# Designing a minibinder for an Actinomycetes carrier domain-containing protein

Target sequence: MTTSASRTLTDTDFAALLHGVGLDRRRGPESWSTTFADLDLDSLARVELASRIKGRLGVEVEDRVTADSTPAEVLDLVNDLAGARAGLA

Starting binder sequence: SLSDEELVNAIINESREVVKYFDLDISDDEIKEMEKRVKELLKKGKKKDLEKLYKAFKDAVKKIKKSKKNPKEKASKLLRRLIRLIMNL

Computed backbone of the complex, before any changes:
Amino acid sequence: MTTSASRTLTDTDFAALLHGVGLDRRRGPESWSTTFADLDLDSLARVELASRIKGRLGVEVEDRVTADSTPAEVLDLVNDLAGARAGLA
Amino acid sequence: SLSDEELVNAIINESREVVKYFDLDISDDEIKEMEKRVKELLKKGKKKDLEKLYKAFKDAVKKIKKSKKNPKEKASKLLRRLIRLIMNL
């Protein structure tokens, strides 16, 4: 048994990740349709975000976390990938 | 592929060049502390993580040089993020 029961990334967990990699703390889920570039999340922040996601959920998304991506798109992708793996287990 | 010594030098030289190019208020002592951490991380087998950070840093510097929008502020934030990521890796 793992200590992590979650196979997907909740909105709350994802918000915490975004703030942890430098998203302005005043921005919440309403900003998740804005691109990473427009949110001022630079390439280092995006690398860190992808790394933390890989560490928590085991899914590789770094090639999809680009300046022109949005947090909403990344969250959907992560949960699709994580859900598919969990469904097979 | 860079040797360990080449990677240390690449990270440190690029950081110092950024300080000089953008006239940043980041001391060389801070960069020397990062150098110590980079060497420690290489001994811990974190070379691939450092290569990713370095590539992301170089990409971000190139974009700041092309952007013209608040380049000094952006470069300062970027280098401070690199230092923080390396110190906490």
């Amino acid at each position: 048994m793992t200590t992590s029961a979650s196979r997907t990334l909740t909105d709350t967990d994802f918000a915490a990740l975004l703030h942890g990699v430098g998203l302005d703390r005043r921005r919440g889920p309403e900003s998740w349709s804005t691109t990473f570039a427009d949110l001022d999340l630079d390439s280092l922040a995006r690398v860190e975000l992808a790394s933390r996601i890989k560490g928590r959920l085991g899914v590789e998304v770094e090639d999809r976390v680009t300046a022109d991506s949005t947090p909403a798109e990344v969250l959907d992708l992560v949960n699709d990938l994580a859900g598919a793996r969990a469904g097979l287990a | 592929s860079l040797s360990d010594e080449e990677l240390v030098n690449a990270i440190i030289n690029e950081s110092r060049e950024v300080v000089k190019y953008f006239d940043l208020d980041i001391s060389d002592d801070e960069i020397k502390e990062m150098e110590k951490r980079v060497k420690e991380l290489l001994k811990k087998g974190k070379k691939k993580d450092l290569e990713k950070l370095y590539k992301a840093f170089k990409d971000a510097v190139k974009k700041i040089k092309k952007s013209k929008k608040n380049p000094k502020e952006k470069a300062s934030k970027l280098l401070r993020r690199l230092i923080r990521l390396i110190m906490n890796l």

All structures and binding outcomes here are computed predictions, and none has been checked by experiment.

## Helices 3 and 4 around target Ser43 and Leu44

Trial 1 makes the replacements F57V, L78F and R81E in the starting design, and predicted affinity falls sharply. Originally, binder Phe57 grazes target Leu44, Leu78 rests against it, and Arg81 covers target Leu44 and Ala45 while hydrogen-bonding to the Val21 backbone. The variant has no reliable placement, so the loss cannot be traced to one replacement.

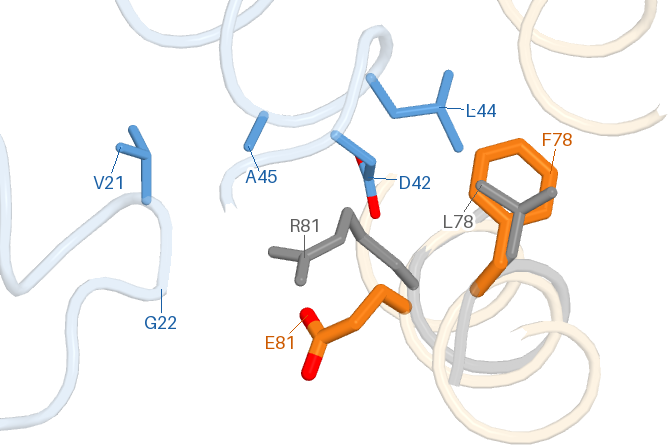
R81E and L78F overlaid on the earlier pose, with old side chains gray, new ones orange, and target residues including Val21, Asp42 and Leu44 blue. These views use one predicted model apiece and draw its polar contacts as dashes; the text follows the consensus of the predictions, so the two can differ.

Trial 2 tries A60Q, which is predicted to bind worse. On helix 3, the glutamine turns alanine's faint contact with target Ser43 into packing and a hydrogen bond. However, the binder shifts: its Ala56 stops packing against Ser43, while its Lys77 pairs with target Asp40. The rearrangement may cost more than the new bonds supply.

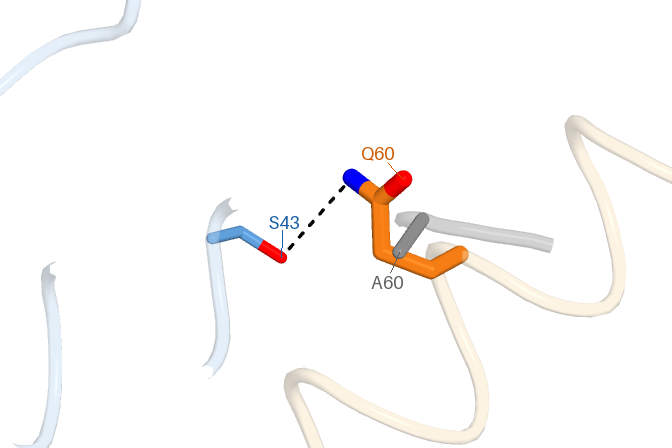
A60Q beside target Ser43.

With K36E, D49R and A60E in trial 3, predicted binding is improved, and this design becomes the incumbent, the best so far. Unlike the old aspartate, binder Arg49 reaches the target, hydrogen-bonding to Ser51 and forming a salt bridge with Glu62. Binder Glu60 lies against target Asp42 and bonds to both the side chain and backbone of Ser43, a role suited to a carboxylate. Binder position 36 makes no lasting contact, and Ala56 loosens its hold. The gain plausibly comes from positions 49 and 60, though neither is isolated.

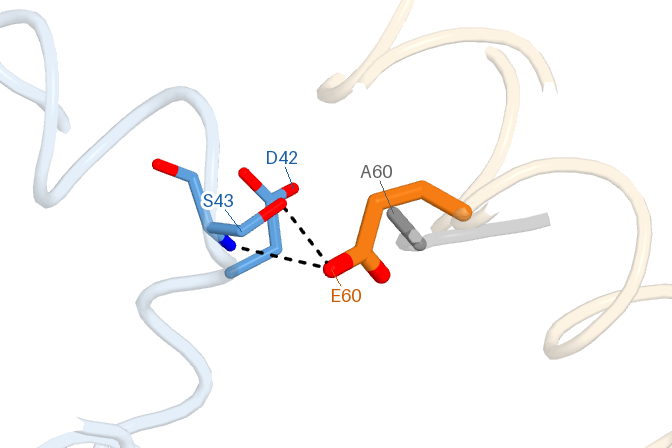
A60E with target Asp42 and Ser43.

## Helix 3 near target Val47 and Glu62, and neighboring helix 4

Trial 4 combines E30K, R49E and K52V, and computed binding goes down steeply. Binder Glu49 loses the arginine's contacts, and Val52 trades salt bridges to target Glu62 and Asp63 for contact with Val47. Position 30 stays off the interface, and the pose moves. Removing two positive charges beside an acidic patch is a likely cause.

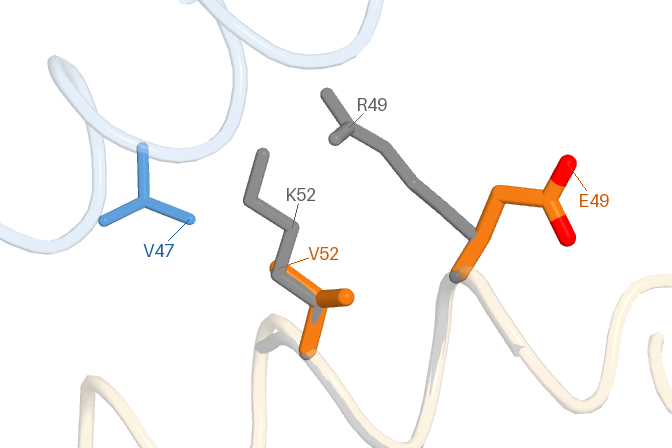
K52V and R49E with target Val47, the old binder overlaid on the new pose.

Trial 5, with R49E, L78V and L85Y, is predicted to bind much worse. The bridge from binder position 49 to target Glu62 disappears again. On helix 4, Val78 still meets target Leu44, but Tyr85 packs only against target Glu48, whereas leucine also covered Leu44 and Val47. Both lost charge pairing and poorer nonpolar fit may contribute.

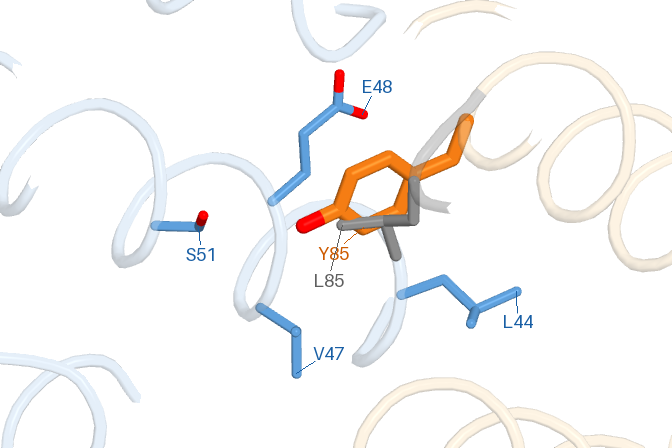
L85Y among target Leu44, Val47, Glu48 and Ser51.

In trial 6, the sole replacement is A56K, and predicted affinity rises. Where alanine only brushed target Ser43 and Leu44, lysine lies across Leu44 and Val47, and binder Arg81 also gains contact with Leu44. The lysine forms no salt bridge, so its long hydrocarbon stem probably provides the benefit. Lys56 joins the incumbent.

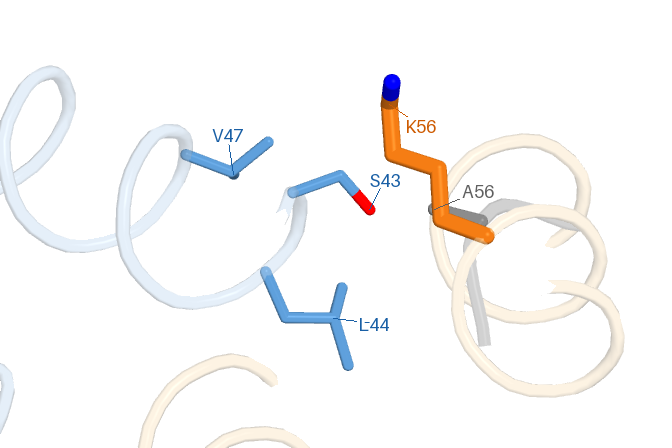
A56K beside target Ser43, Leu44 and Val47.

## The target surface from Asp42 to Glu48

Trial 7 introduces K56A, E60D and R81K, and predicted binding is greatly reduced. Binder Ala56 gives up target Val47, and Lys81 keeps a salt bridge to target Asp42 but loses Val21 and Ala45. The shorter Asp60 still bonds to target Ser43 and adds a bond to the Leu44 backbone. Yet the binder shifts, and its Arg49, Lys52 and Arg84 each lose a salt bridge, suggesting that shorter side chains disturb the wider fit.

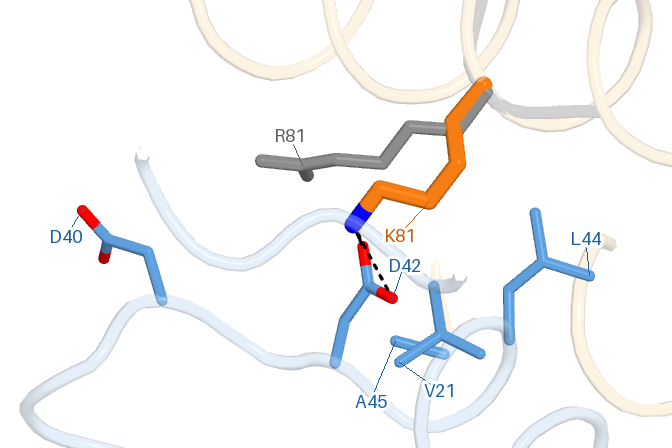
R81K near target Val21, Asp42, Leu44 and Ala45, the old binder overlaid on the new pose.

For F57I, E60Y and R84N in trial 8, computed binding goes far down. In the incumbent, binder Phe57 contacts target Leu44, Glu60 bonds to target Ser43, and Arg84 pairs with target Glu48. The variant cannot be placed with confidence, leaving it unclear which change matters most.

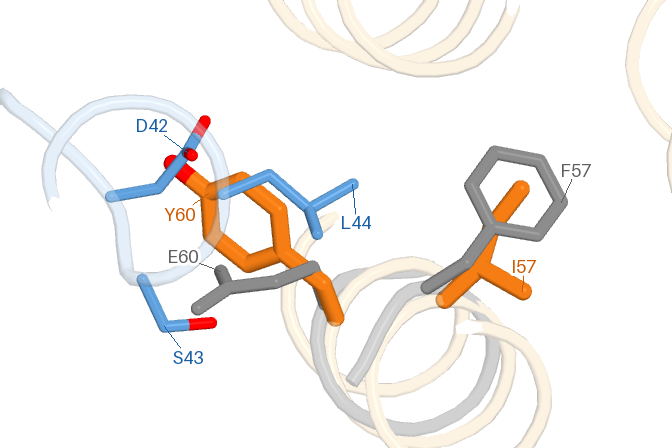
E60Y and F57I overlaid on the earlier pose, with target Asp42, Ser43 and Leu44.

Trial 9 brings L53F, F57I and L85K, and predicted affinity falls a long way. All three original side chains touch target Leu44, though Leu53 does so only lightly. No dependable complex emerges. A charge at position 85 may suit this nonpolar patch poorly, but the other replacements could also disrupt it.

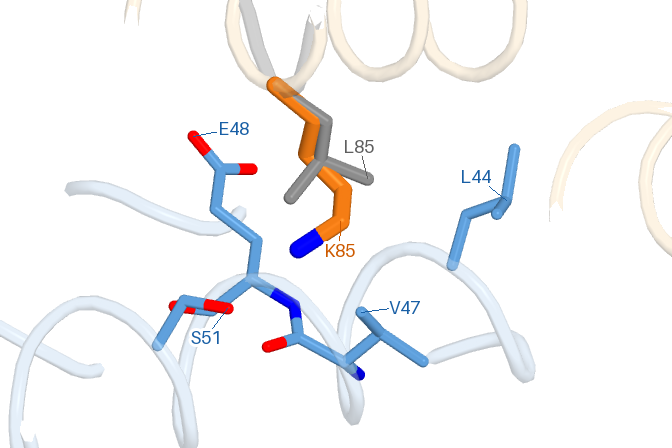
L85K overlaid on the earlier pose, with target Leu44, Val47 and Glu48.

Trial 10 makes V38I, F57L and R81S, and the result is predicted to bind better. Binder position 38 remains off the interface, and Leu57 touches target Leu44 more lightly than phenylalanine did. Ser81 keeps Leu44 but drops the arginine's links to target Val21, Asp42 and Ala45, while binder Lys52 loses target Asp63. These thinner contacts do not explain the gain. All three replacements pass into the incumbent.

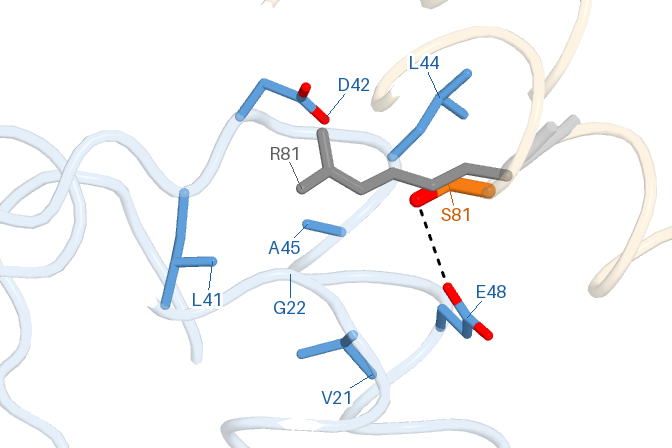
R81S with target residues including Val21, Asp42, Leu44 and Ala45.

## Outlying helix 2 and the contact faces of helices 3 and 4

Trial 11 tests D28E alone, and predicted binding is strongly reduced. Neither side chain at this helix 2 position holds a contact with the target. The pose nevertheless changes: binder Arg49 leaves target Glu62 for Glu48, close to the positive target Arg52, and binder Glu60 loses the Ser43 backbone. Why so small a replacement moves the binder is unclear.

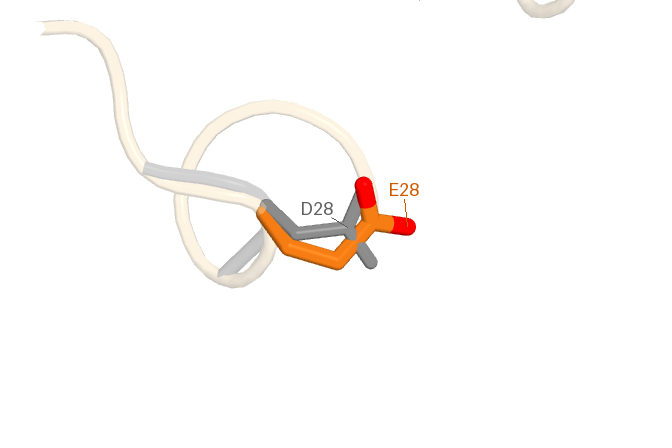
D28E with the old binder overlaid on the new pose and no target residue near enough to draw.

With K56F in trial 12, predicted affinity falls steeply. The incumbent's lysine spans target Leu44 and Val47, while the phenylalanine variant finds no convincing placement. A rigid ring may not fit where a slender, flexible chain does.

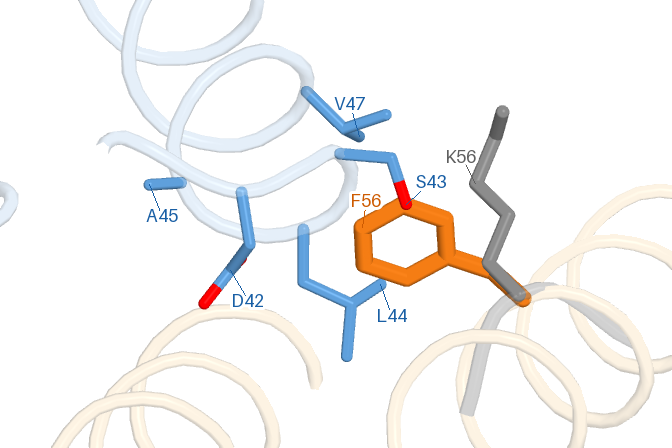
K56F overlaid on the earlier pose, near target Ser43, Leu44 and Val47.

Trial 13 combines R49K, L82P and L85K and is predicted to bind far worse. It alters a binder partner of target Glu62 and two leucines that rest against target Leu44, and the resulting pose is uncertain. Proline could distort helix 4 and Lys85 could bury a charge, but their effects cannot be separated.

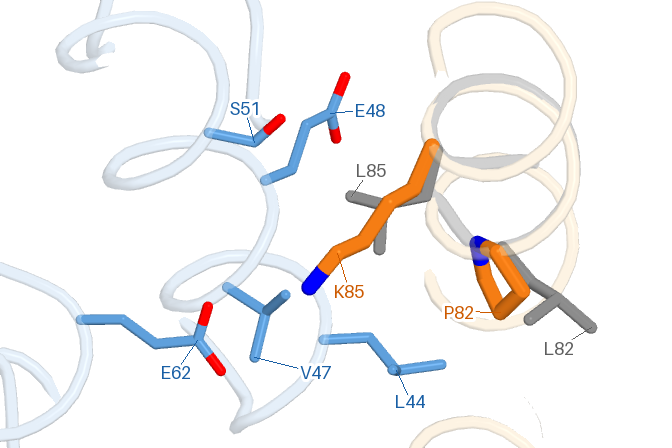
L85K and L82P overlaid on the earlier pose, with target Leu44, Val47, Glu48 and Glu62.

Trial 14 makes only L85M, and computed binding goes down sharply. Binder Leu85 nestles against target Leu44, Val47 and Glu48, whereas methionine yields no trustworthy arrangement. Since both are nonpolar, leucine's branched shape appears to matter.

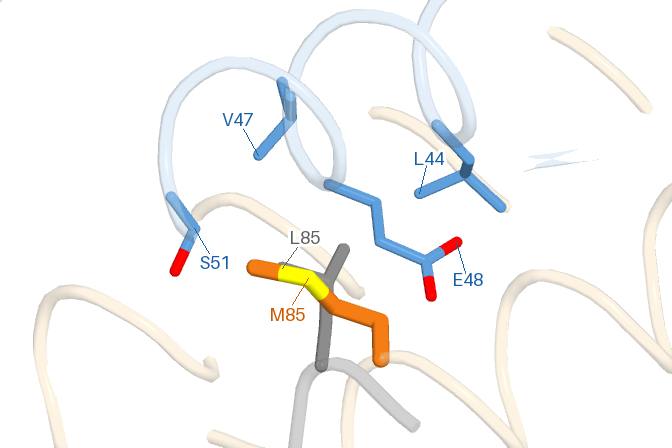
L85M with target Leu44, Val47, Glu48 and Ser51.

For R49E, K56A and K62E in trial 15, predicted binding is reduced. Binder Glu49 forfeits the bridge to target Glu62, and Ala56 retains target Leu44 but not Val47. The binder's own position 62 has no lasting contact either way. The result agrees with the earlier benefit of Lys56, though the lost bridge may also count.

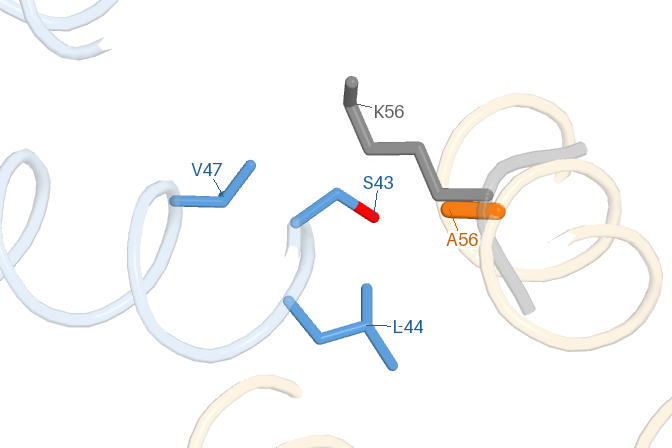
K56A beside target Ser43, Leu44 and Val47.

Trial 16 introduces R84P, and predicted affinity falls greatly. Binder Arg84 leans on target Glu48 and forms a salt bridge with it, despite the nearby positive target Arg52. Proline hardly reaches Glu48 and, lacking a backbone amide hydrogen, may also weaken helix 4.

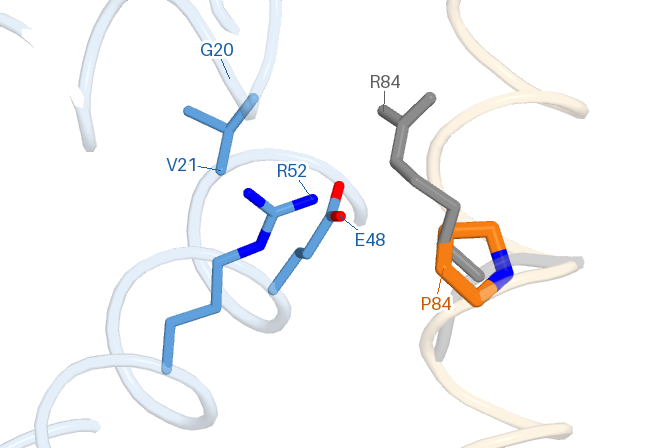
R84P with target Gly20, Val21, Glu48 and Arg52.

## The interface as a whole

The best design comes from trial 10 and is predicted to bind far better than the start, with a confidently modeled interface. It carries K36E, V38I, D49R, A56K, F57L, A60E and R81S.

Final binder sequence: SLSDEELVNAIINESREVVKYFDLDISDDEIKEMEERIKELLKKGKKKRLEKLYKKLKDEVKKIKKSKKNPKEKASKLLRSLIRLIMNL

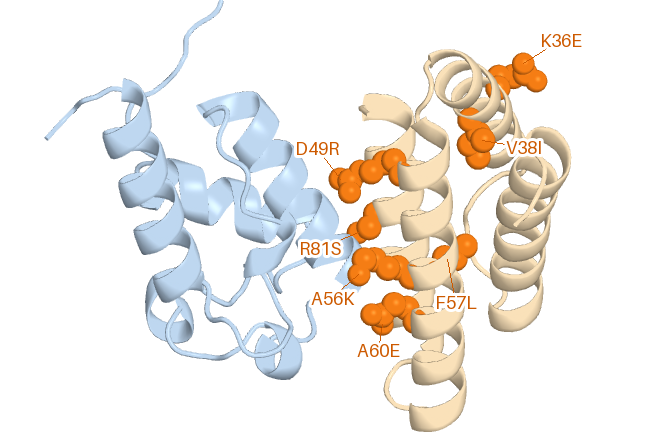
The final complex, with the target pale blue, the binder pale orange, and side chains that differ from the start as orange spheres.

The predictions favor a close nonpolar fit around target Leu44 and Val47, supplied by binder Leu78, Leu82, Leu85 and the stem of Lys56. Single replacements support lysine over alanine or phenylalanine at 56, and leucine over methionine at 85. Position 81 can be as small as serine, at least alongside Ile38 and Leu57.

Around that core, they favor positive binder residues at 49 and 52 facing target Glu62, and arginine at 84 facing target Glu48. Glutamate at 60 supplies hydrogen bonds to target Ser43. The support for 49, 52 and Glu60 comes from combined replacements and is less direct.

The changes to avoid, by these predictions, are glutamate at 49, phenylalanine at 56, glutamine at 60, proline in helix 4, and the loss of Leu85.